# Substitutions in a minibinder against a TfoX N-terminal domain-containing protein

The target is a TfoX N-terminal domain-containing protein from Hyphomicrobiales.

Target sequence: MMGPFDAKVLRGRIEAVLGPEAHALEIAFRPMFGGITGYAFGRNFVSLSDVGLALKLGADDRAALLALGGRPLQYDPGGPVSKSSVVVPDDVLGDDARLGEWLRRSIAFCRAAPATPRRPRARPAKQPPRREP

Starting binder sequence: MESERERELRRLQARFVLELHDDATEEEAQRAIAVYKRIIARFGGDAERAKAVVDDMMREGFSPESLERYRRYAEAA

In silico complex, binder last:
């Protein structure tokens, strides 16, 4: 996977590929430190950064995109790797029809997924006491 | 040249961003980013301290109530 990528260029690819459908999908983009996060129906589905265009996918689609040469999303070499998001390989990124299909798979997964499970609460080790009325 | 502290803060940010990407709604992410920046501004001179505070915040979750407590905590000092 060749980089670095330009998040603004990647955003433009998504907008061009989705075209008028972007409005119906309630597509929105927000800055995320050095990159851009994309949302559909208020659910984040895509990360755009110098490492590429990464899609949040269900388990089967994640495995399929990895098999096509995708890579798990990782912002920092040697750092943590996303459990769900896969950087789209260059041949998919360069093909409007294929990119569009993968974008829609990601959006559908994120729209249908249950609310993110709350993390188990842990006793705060060094937090100030909560204020109560 | 990147110092050890700078490297540790960069790694913390990468982990935080992945947690937001994997586990936060759009609204939660917006609030959490603002709080994260305050934590780094207040505690970032000590990467171990900054990491401990961010880890606690992520473990508690991104409810408005939790994020507001961390916002105030980062500003109270």
């Amino acid at each position: 996977m060749m980089g670095p990528f330009d998040a603004k260029v990647l955003r433009g690819r998504i907008e061009a590929v989705l075209g008028p459908e972007a409005h119906a999908l309630e597509i929105a983009f927000r800055p995320m430190f050095g990159g851009i996060t994309g949302y559909a129906f208020g659910r984040n589905f895509v990360s755009l950064s110098d490492v590429g265009l990464a899609l949040k996918l269900g388990a089967d689609d994640r495995a399929a995109l990895l098999a096509l040469g995708g890579r798990p999303l990782q912002y920092d070499p040697g750092g943590p790797v996303s459990k769900s998001s896969v950087v789209v390989p260059d041949d998919v990124l360069g093909d409007d029809a294929r990119l569009g299909e993968w974008l829609r798979r990601s959006i559908a997964f994120c729209r249908a997924a249950p609310a993110t499970p709350r993390r188990p609460r842990a006793r705060p080790a060094k937090q100030p006491p909560r204020r109560e009325p | 040249m990147e110092s050890e502290r700078e490297r540790e803060l960069r790694r913390l940010q990468a982990r935080f961003v992945l947690e937001l990407h994997d586990d936060a709604t759009e609204e939660e992410a917006q609030r959490a980013i603002a709080v994260y920046k305050r934590i780094i501004a207040r505690f970032g001179g000590d990467a171990e301290r900054a990491k401990a505070v961010v880890d606690d915040m992520m473990r508690e979750g991104f409810s408005p109530e939790s994020l507001e407590r961390y916002r105030r905590y980062a500003e109270a000092a």

All structures and effects described here are computed, and none rests on a binding measurement.

1. Here Y73F is examined in the starting design. Predicted binding is essentially unaffected. Binder Tyr73, in helix 4, has no stable contact with the target, and Phe73 only grazes target Arg131, so the hydroxyl appears dispensable. The starting design remains the running best.

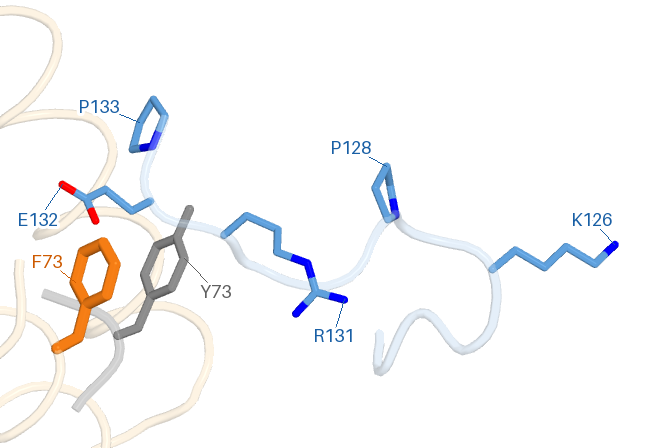
Y73F near target Pro128, Arg131 and Glu132, with the old side chain in gray, the new one in orange and target residues in blue. In every panel, a dashed line is a polar contact in that particular model; the discussion ignores those that don't recur across predictions.

2. The next mutant combines Q13R, E19P, I33V and E60D. The predicted outcome is a large loss of affinity, with no reliable bound arrangement. In the running best, binder Gln13 rests on target Phe33 and binder Ile33 on target Met32 and Phe33, while binder Glu19 and Glu60 make little or no contact. Proline may disrupt helix 1 and the shorter valine may loosen hydrophobic packing, but the four effects cannot be separated.

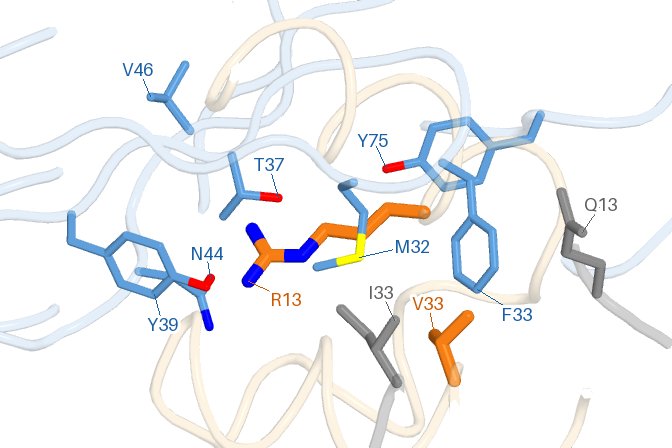
I33V and Q13R, laid onto the earlier design's pose, near target Met32, Phe33 and Tyr75.

3. When Y36H and R69K are introduced into the running best, predicted binding declines. Binder His36 lies against target Phe33, as Tyr36 does, and binder position 69 has no lasting contact with either side chain. Binder His21 loses its backbone hydrogen bond to target Asn44. The smaller, more polar ring at 36 may cover Phe33 less well, although neither substitution is tested alone.

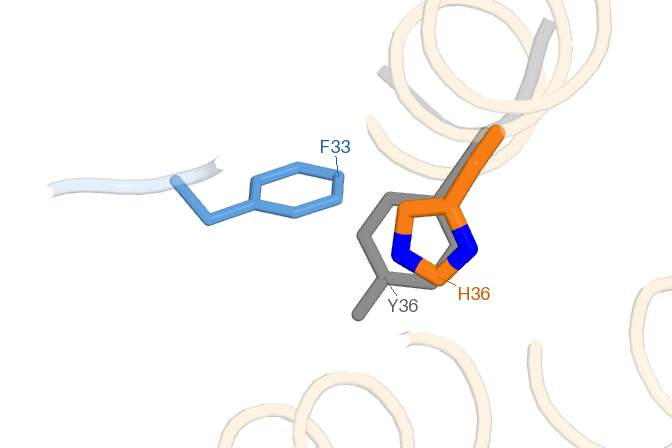
Y36H beside target Phe33.

4. Here R10A is examined. Modelled binding is diminished. Binder Arg10, in helix 1, forms a salt bridge with target Asp76 that alanine cannot make. Binder Asp22 also loses its hydrogen bond to target Ser84, and new contacts from binder His21 and Tyr73 do not compensate. The missing charge pair is the likeliest cause, and Arg10 is kept.

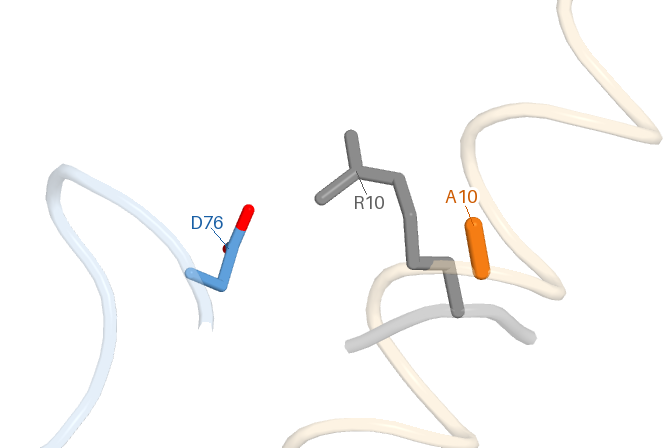
R10A beside target Asp76.

5. For V17Q, the predicted outcome is a gain of affinity. In the middle of helix 1, binder Gln17 sits against the same target residues as Val17: Met32, Phe33 and Tyr75. Binder His21 gains contact with target Leu73, while binder Asp22 loses its bond to target Ser84. These shifts also accompany R10A and do not explain the gain; glutamine may instead help through its longer reach or greater helix propensity. V17Q is carried forward.

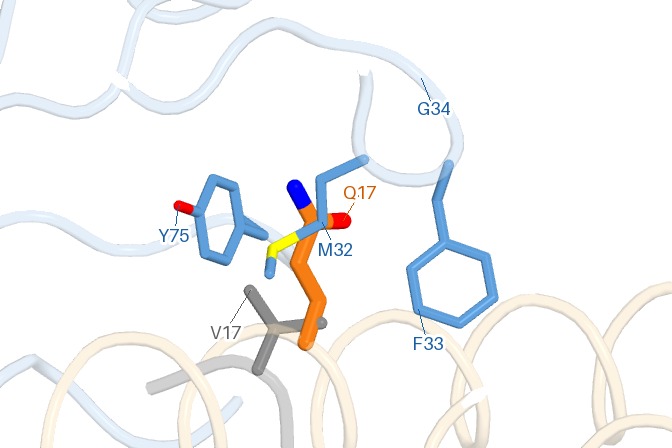
V17Q with target Met32, Phe33 and Tyr75.

6. When Y73F is introduced into the new running best, predicted binding holds steady. Binder Tyr73 now lies on target Pro128 and Pro129, and Phe73 does the same. Either aromatic ring can stack against proline, which again suggests that the hydroxyl adds little. Tyr73 stays.

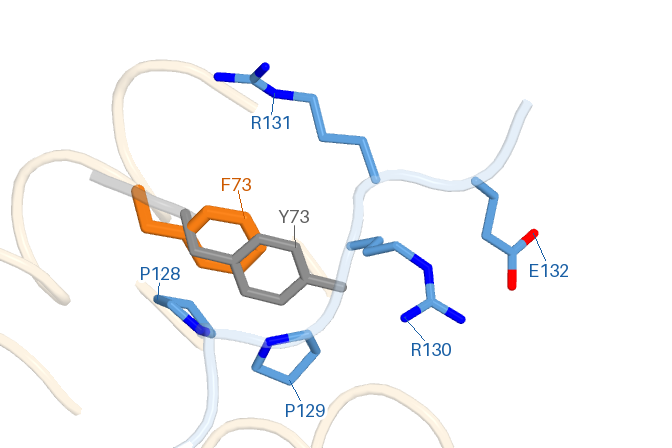
Y73F with target Pro128, Pro129 and Arg130.

7. Here D22T is examined. Computed binding is about the same. Binder Asp22, near the end of helix 1, nestles against target Ser82 and Lys83 and hydrogen-bonds to the serine and to the lysine backbone. Thr22 only brushes target Lys56. New packing of binder His21, Phe62 and Tyr73 on target Lys56, Arg118 and Arg130, respectively, may offset the lost bonds. Asp22 is retained.

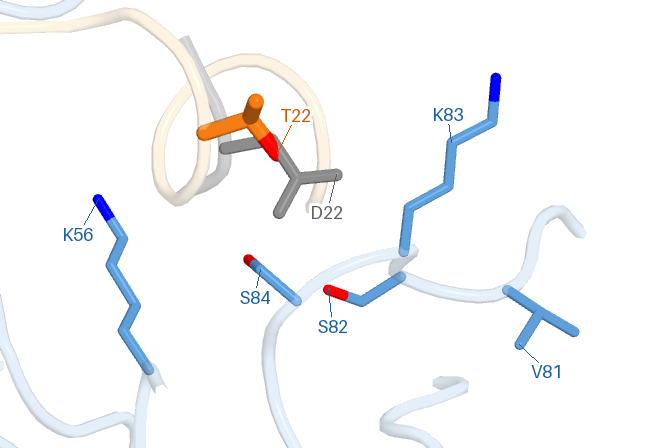
D22T near target Lys56, Ser82 and Lys83.

8. For F16Q with Y70D, the predicted outcome is a large loss of affinity, and the complex cannot be modelled with confidence. In the running best, binder Phe16 lies against target Phe33 and binder Tyr70 against target Pro128. Both aromatic rings give way to polar side chains, plausibly removing hydrophobic surface needed for docking or for the binder's own fold. Their separate costs are unknown.

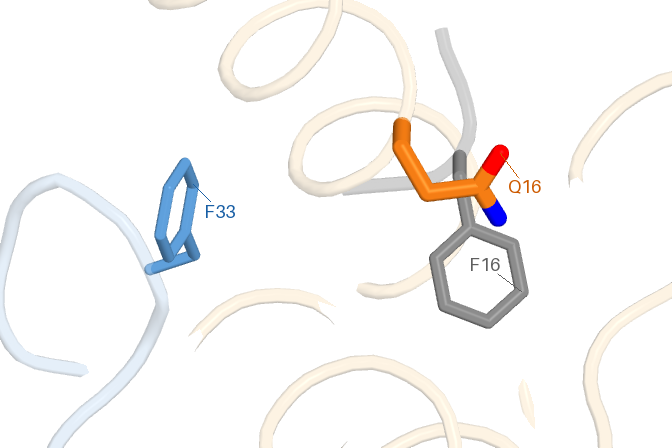
F16Q beside target Phe33.

9. When Q13S and D22H are introduced, predicted binding declines sharply. Binder Ser13 scarcely reaches target Phe33, on which Gln13 rests. Binder His22 trades the aspartate's bonds with target Ser82 and Lys83 for a backbone hydrogen bond to target Lys56. Since D22T gives up the same bonds at no clear cost, the shortened side chain at 13 or the bulk of histidine is a more probable cause.

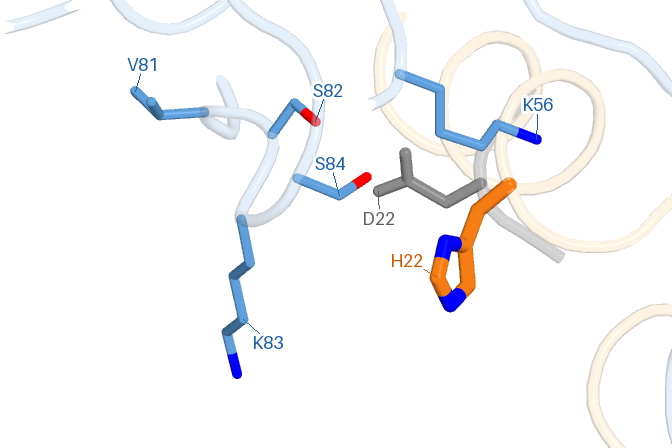
D22H near target Lys56, Ser82, Lys83 and Ser84.

10. Here E60Y and S63H are examined together. Predicted binding is greatly diminished, and no dependable docking emerges. Neither binder Glu60, in helix 3, nor binder Ser63, in the following loop, has a persistent target contact in the running best, so the contacts do not explain the result. The larger side chains might disturb the turn into helix 4.

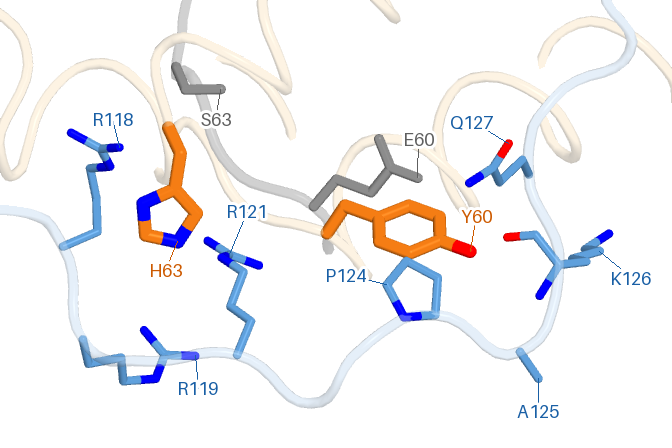
E60Y and S63H, laid onto the earlier design's pose, near target Arg118, Arg119, Arg121 and Pro124.

11. For H21L with A29Q, the predicted outcome is a gain of affinity. Binder Leu21 gives up the histidine's side-chain bonds to target Asn44 and Ser85 and its packing on Ser47 and Leu73. It keeps the backbone bonds to target Asn44 and Lys56 and settles against Met32. In helix 2, binder Ala29 only skims target Met32, whereas Gln29 packs against it and hydrogen-bonds to target Tyr39 and Asn44. Binder Gln17 gains a bond to target Tyr75, and binder Asp22 switches from target Ser82 to Ser84. The pair may be complementary, with leucine covering the methionine and glutamine taking over the polar bonding to Asn44. Both are carried forward.

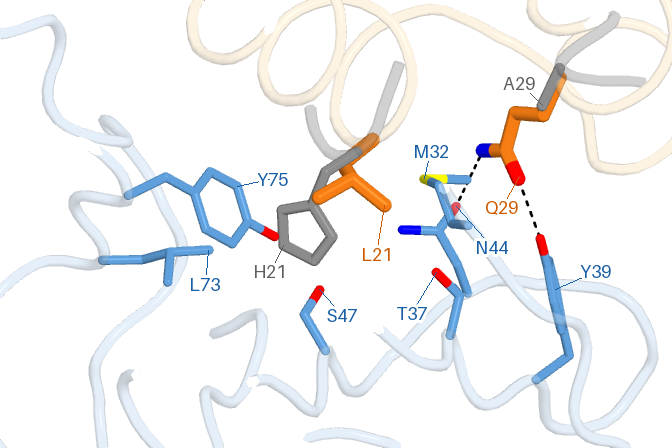
H21L and A29Q with target Met32, Tyr39, Asn44 and Tyr75.

12. When E26V and M58Y are introduced, predicted binding declines. Binder Val26, in helix 2, still touches target Tyr39 but loses the glutamate's salt bridge and packing with target Arg30. Binder Tyr58, in helix 3, lacks the backbone hydrogen bond that Met58 makes to target Arg121, and binder Tyr70 leaves target Pro128. Either substitution could account for the decline.

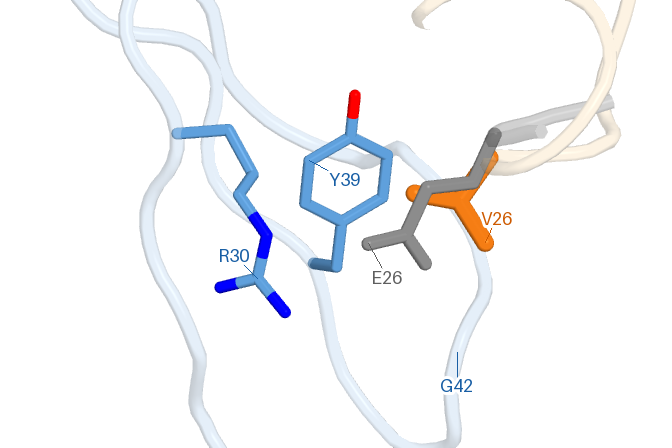
E26V near target Arg30, Tyr39 and Gly42.

13. Here R15A is examined. Expected binding is diminished. Binder Arg15, in helix 1, lies against target Pro80, which Ala15 hardly reaches. Binder Leu21 shifts from target Met32 to Tyr75, and binder Glu26 and Tyr70 lose some packing. Arg15 has no salt bridge to the target, so its value probably lies in the long side chain covering the proline. It is kept.

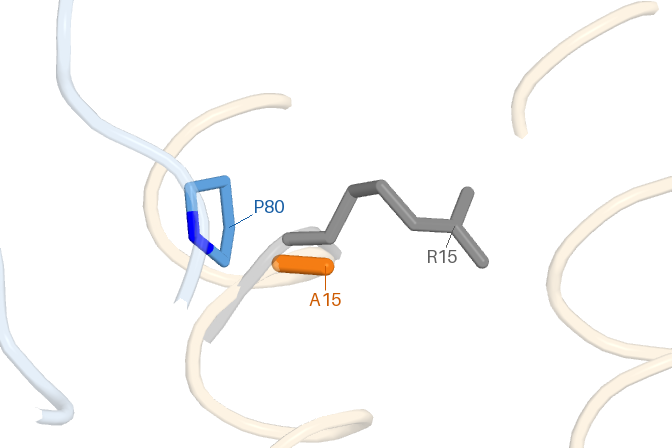
R15A beside target Pro80.

14. For L18I, D23N, T25D and V53I together, the predicted outcome is a gain of affinity. Binder Ile18 keeps the leucine's contacts with target Leu73, Tyr75, Pro80 and Ser82, but not Val81. Binder positions 23 and 25 remain peripheral, with Asn23 grazing target Arg118 and Arg119 and Asp25 grazing target Gly42. In helix 3, binder Ile53 reaches target Pro129, where Val53 has no stable contact. Binder Glu19 gains a salt bridge to target Arg119, and binder Leu21 adds packing on target Asn44 and Tyr75. The added contacts may explain the gain, but no single substitution can be credited. All four are carried forward.

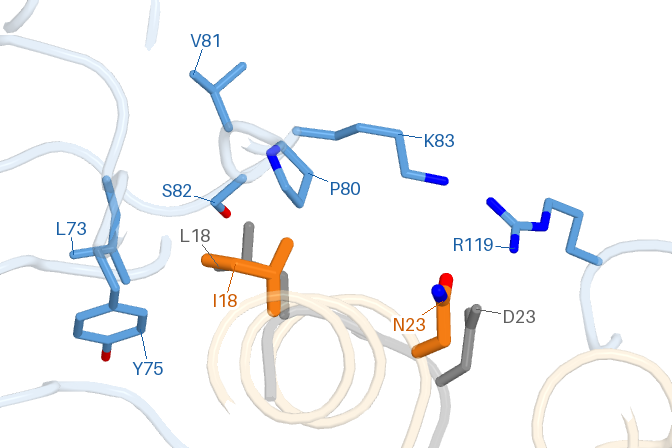
L18I and D23N with target Leu73, Tyr75, Pro80, Ser82 and Arg119.

15. When Q13Y is introduced, predicted binding declines. Binder Tyr13 contacts target Phe33 just as Gln13 does, and the only contact lost is a distant one, between binder Arg49 and target Glu132. The contacts offer little explanation, though a bulky ring may fit poorly among the side chains already surrounding Phe33. Gln13 stays.

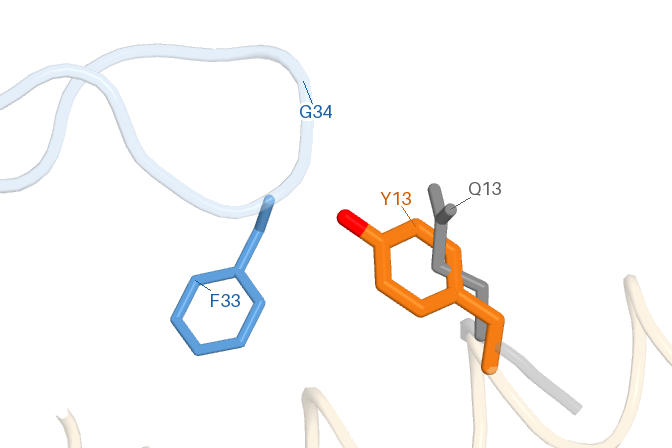
Q13Y beside target Phe33 and Gly34.

16. Here E26R is examined. Predicted binding is essentially unaffected, although the salt bridge to target Arg30 gives way to two positive charges close together. Like Glu26, binder Arg26 lies on target Tyr39 and Gly42 and forms a backbone-to-backbone hydrogen bond with Gly42. This suggests that a long side chain and the backbone bond matter more here than charge. Glu26 is retained.

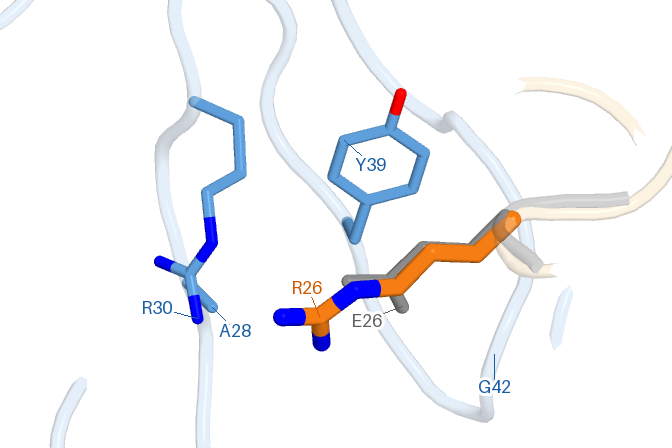
E26R with target Arg30, Tyr39 and Gly42.

17. For Q13F with E26D, the predicted outcome is a large loss of affinity. Binder Phe13 rests on target Phe33, but binder Phe16 and Gln17 no longer do, and binder Leu21 leaves target Met32. The shorter binder Asp26 keeps target Tyr39 but loses Arg30 and Gly42. The new ring may displace its neighbours while aspartate falls short of its partners, although the two effects are not separated.

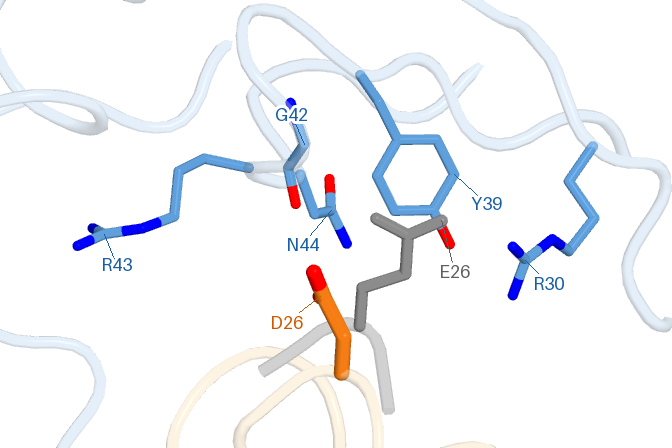
E26D near target Arg30, Tyr39 and Gly42.

18. When R11L is introduced, predicted binding holds steady. Binder Arg11, in helix 1, forms a salt bridge with target Asp76, whereas Leu11 packs against target Asp76 and Gly78. That packing may replace the charge pair, particularly as binder Arg10 still engages the same aspartate. Arg11 stays.

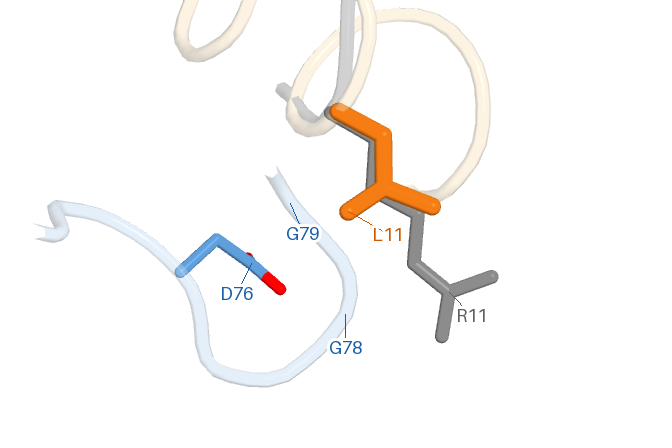
R11L with target Asp76, Gly78 and Gly79.

The best design overall is mutant 14, which carries V17Q, L18I, H21L, D23N, T25D, A29Q and V53I. Its interface is modelled with confidence, and it is predicted to bind far better than the starting design.

Final binder sequence: MESERERELRRLQARFQIELLDNADEEEQQRAIAVYKRIIARFGGDAERAKAIVDDMMREGFSPESLERYRRYAEAA

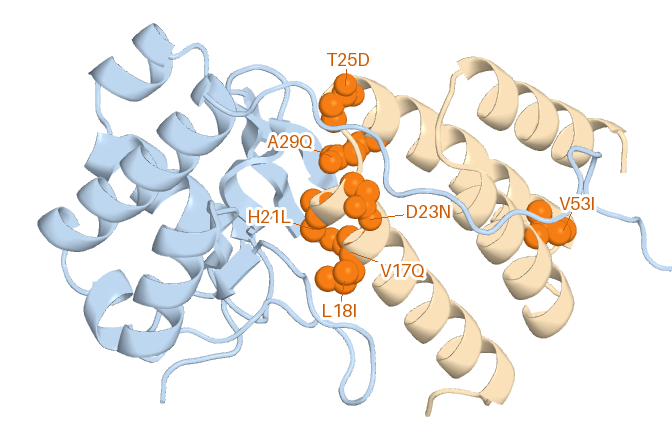
The final complex, with the target in pale blue, the binder in pale orange and side chains that differ from the start as orange spheres.

The predictions favor a binder whose first two helices cover target Met32, Phe33 and Tyr75. Binder Phe16, Ile33 and Tyr36 supply nonpolar surface around Phe33, with glutamines at 13 and 17 alongside. Leucine at 21, paired with glutamine at 29, covers Met32 and bonds to target Tyr39 and Asn44. A branched hydrophobic residue at binder position 18 and the long Arg15 suit the target surface around Pro80, and binder Arg10 is favored opposite target Asp76.

The edges appear more tolerant. Binder position 11 accepts arginine or leucine, 22 aspartate or threonine, 26 a long side chain of either charge, and 73 tyrosine or phenylalanine. Binder Glu19, Ile53 and Tyr73 extend the modelled interface along the target's arginine- and proline-rich tail.

The predictions disfavor alanine at binder positions 10 and 15 and tyrosine at 13. On the weaker evidence of combined substitutions, they also argue against other replacements of Gln13, proline within helix 1, short side chains at 26, bulky ones at 58, 60 and 63, and smaller or more polar residues in place of Phe16, Ile33, Tyr36 and Tyr70.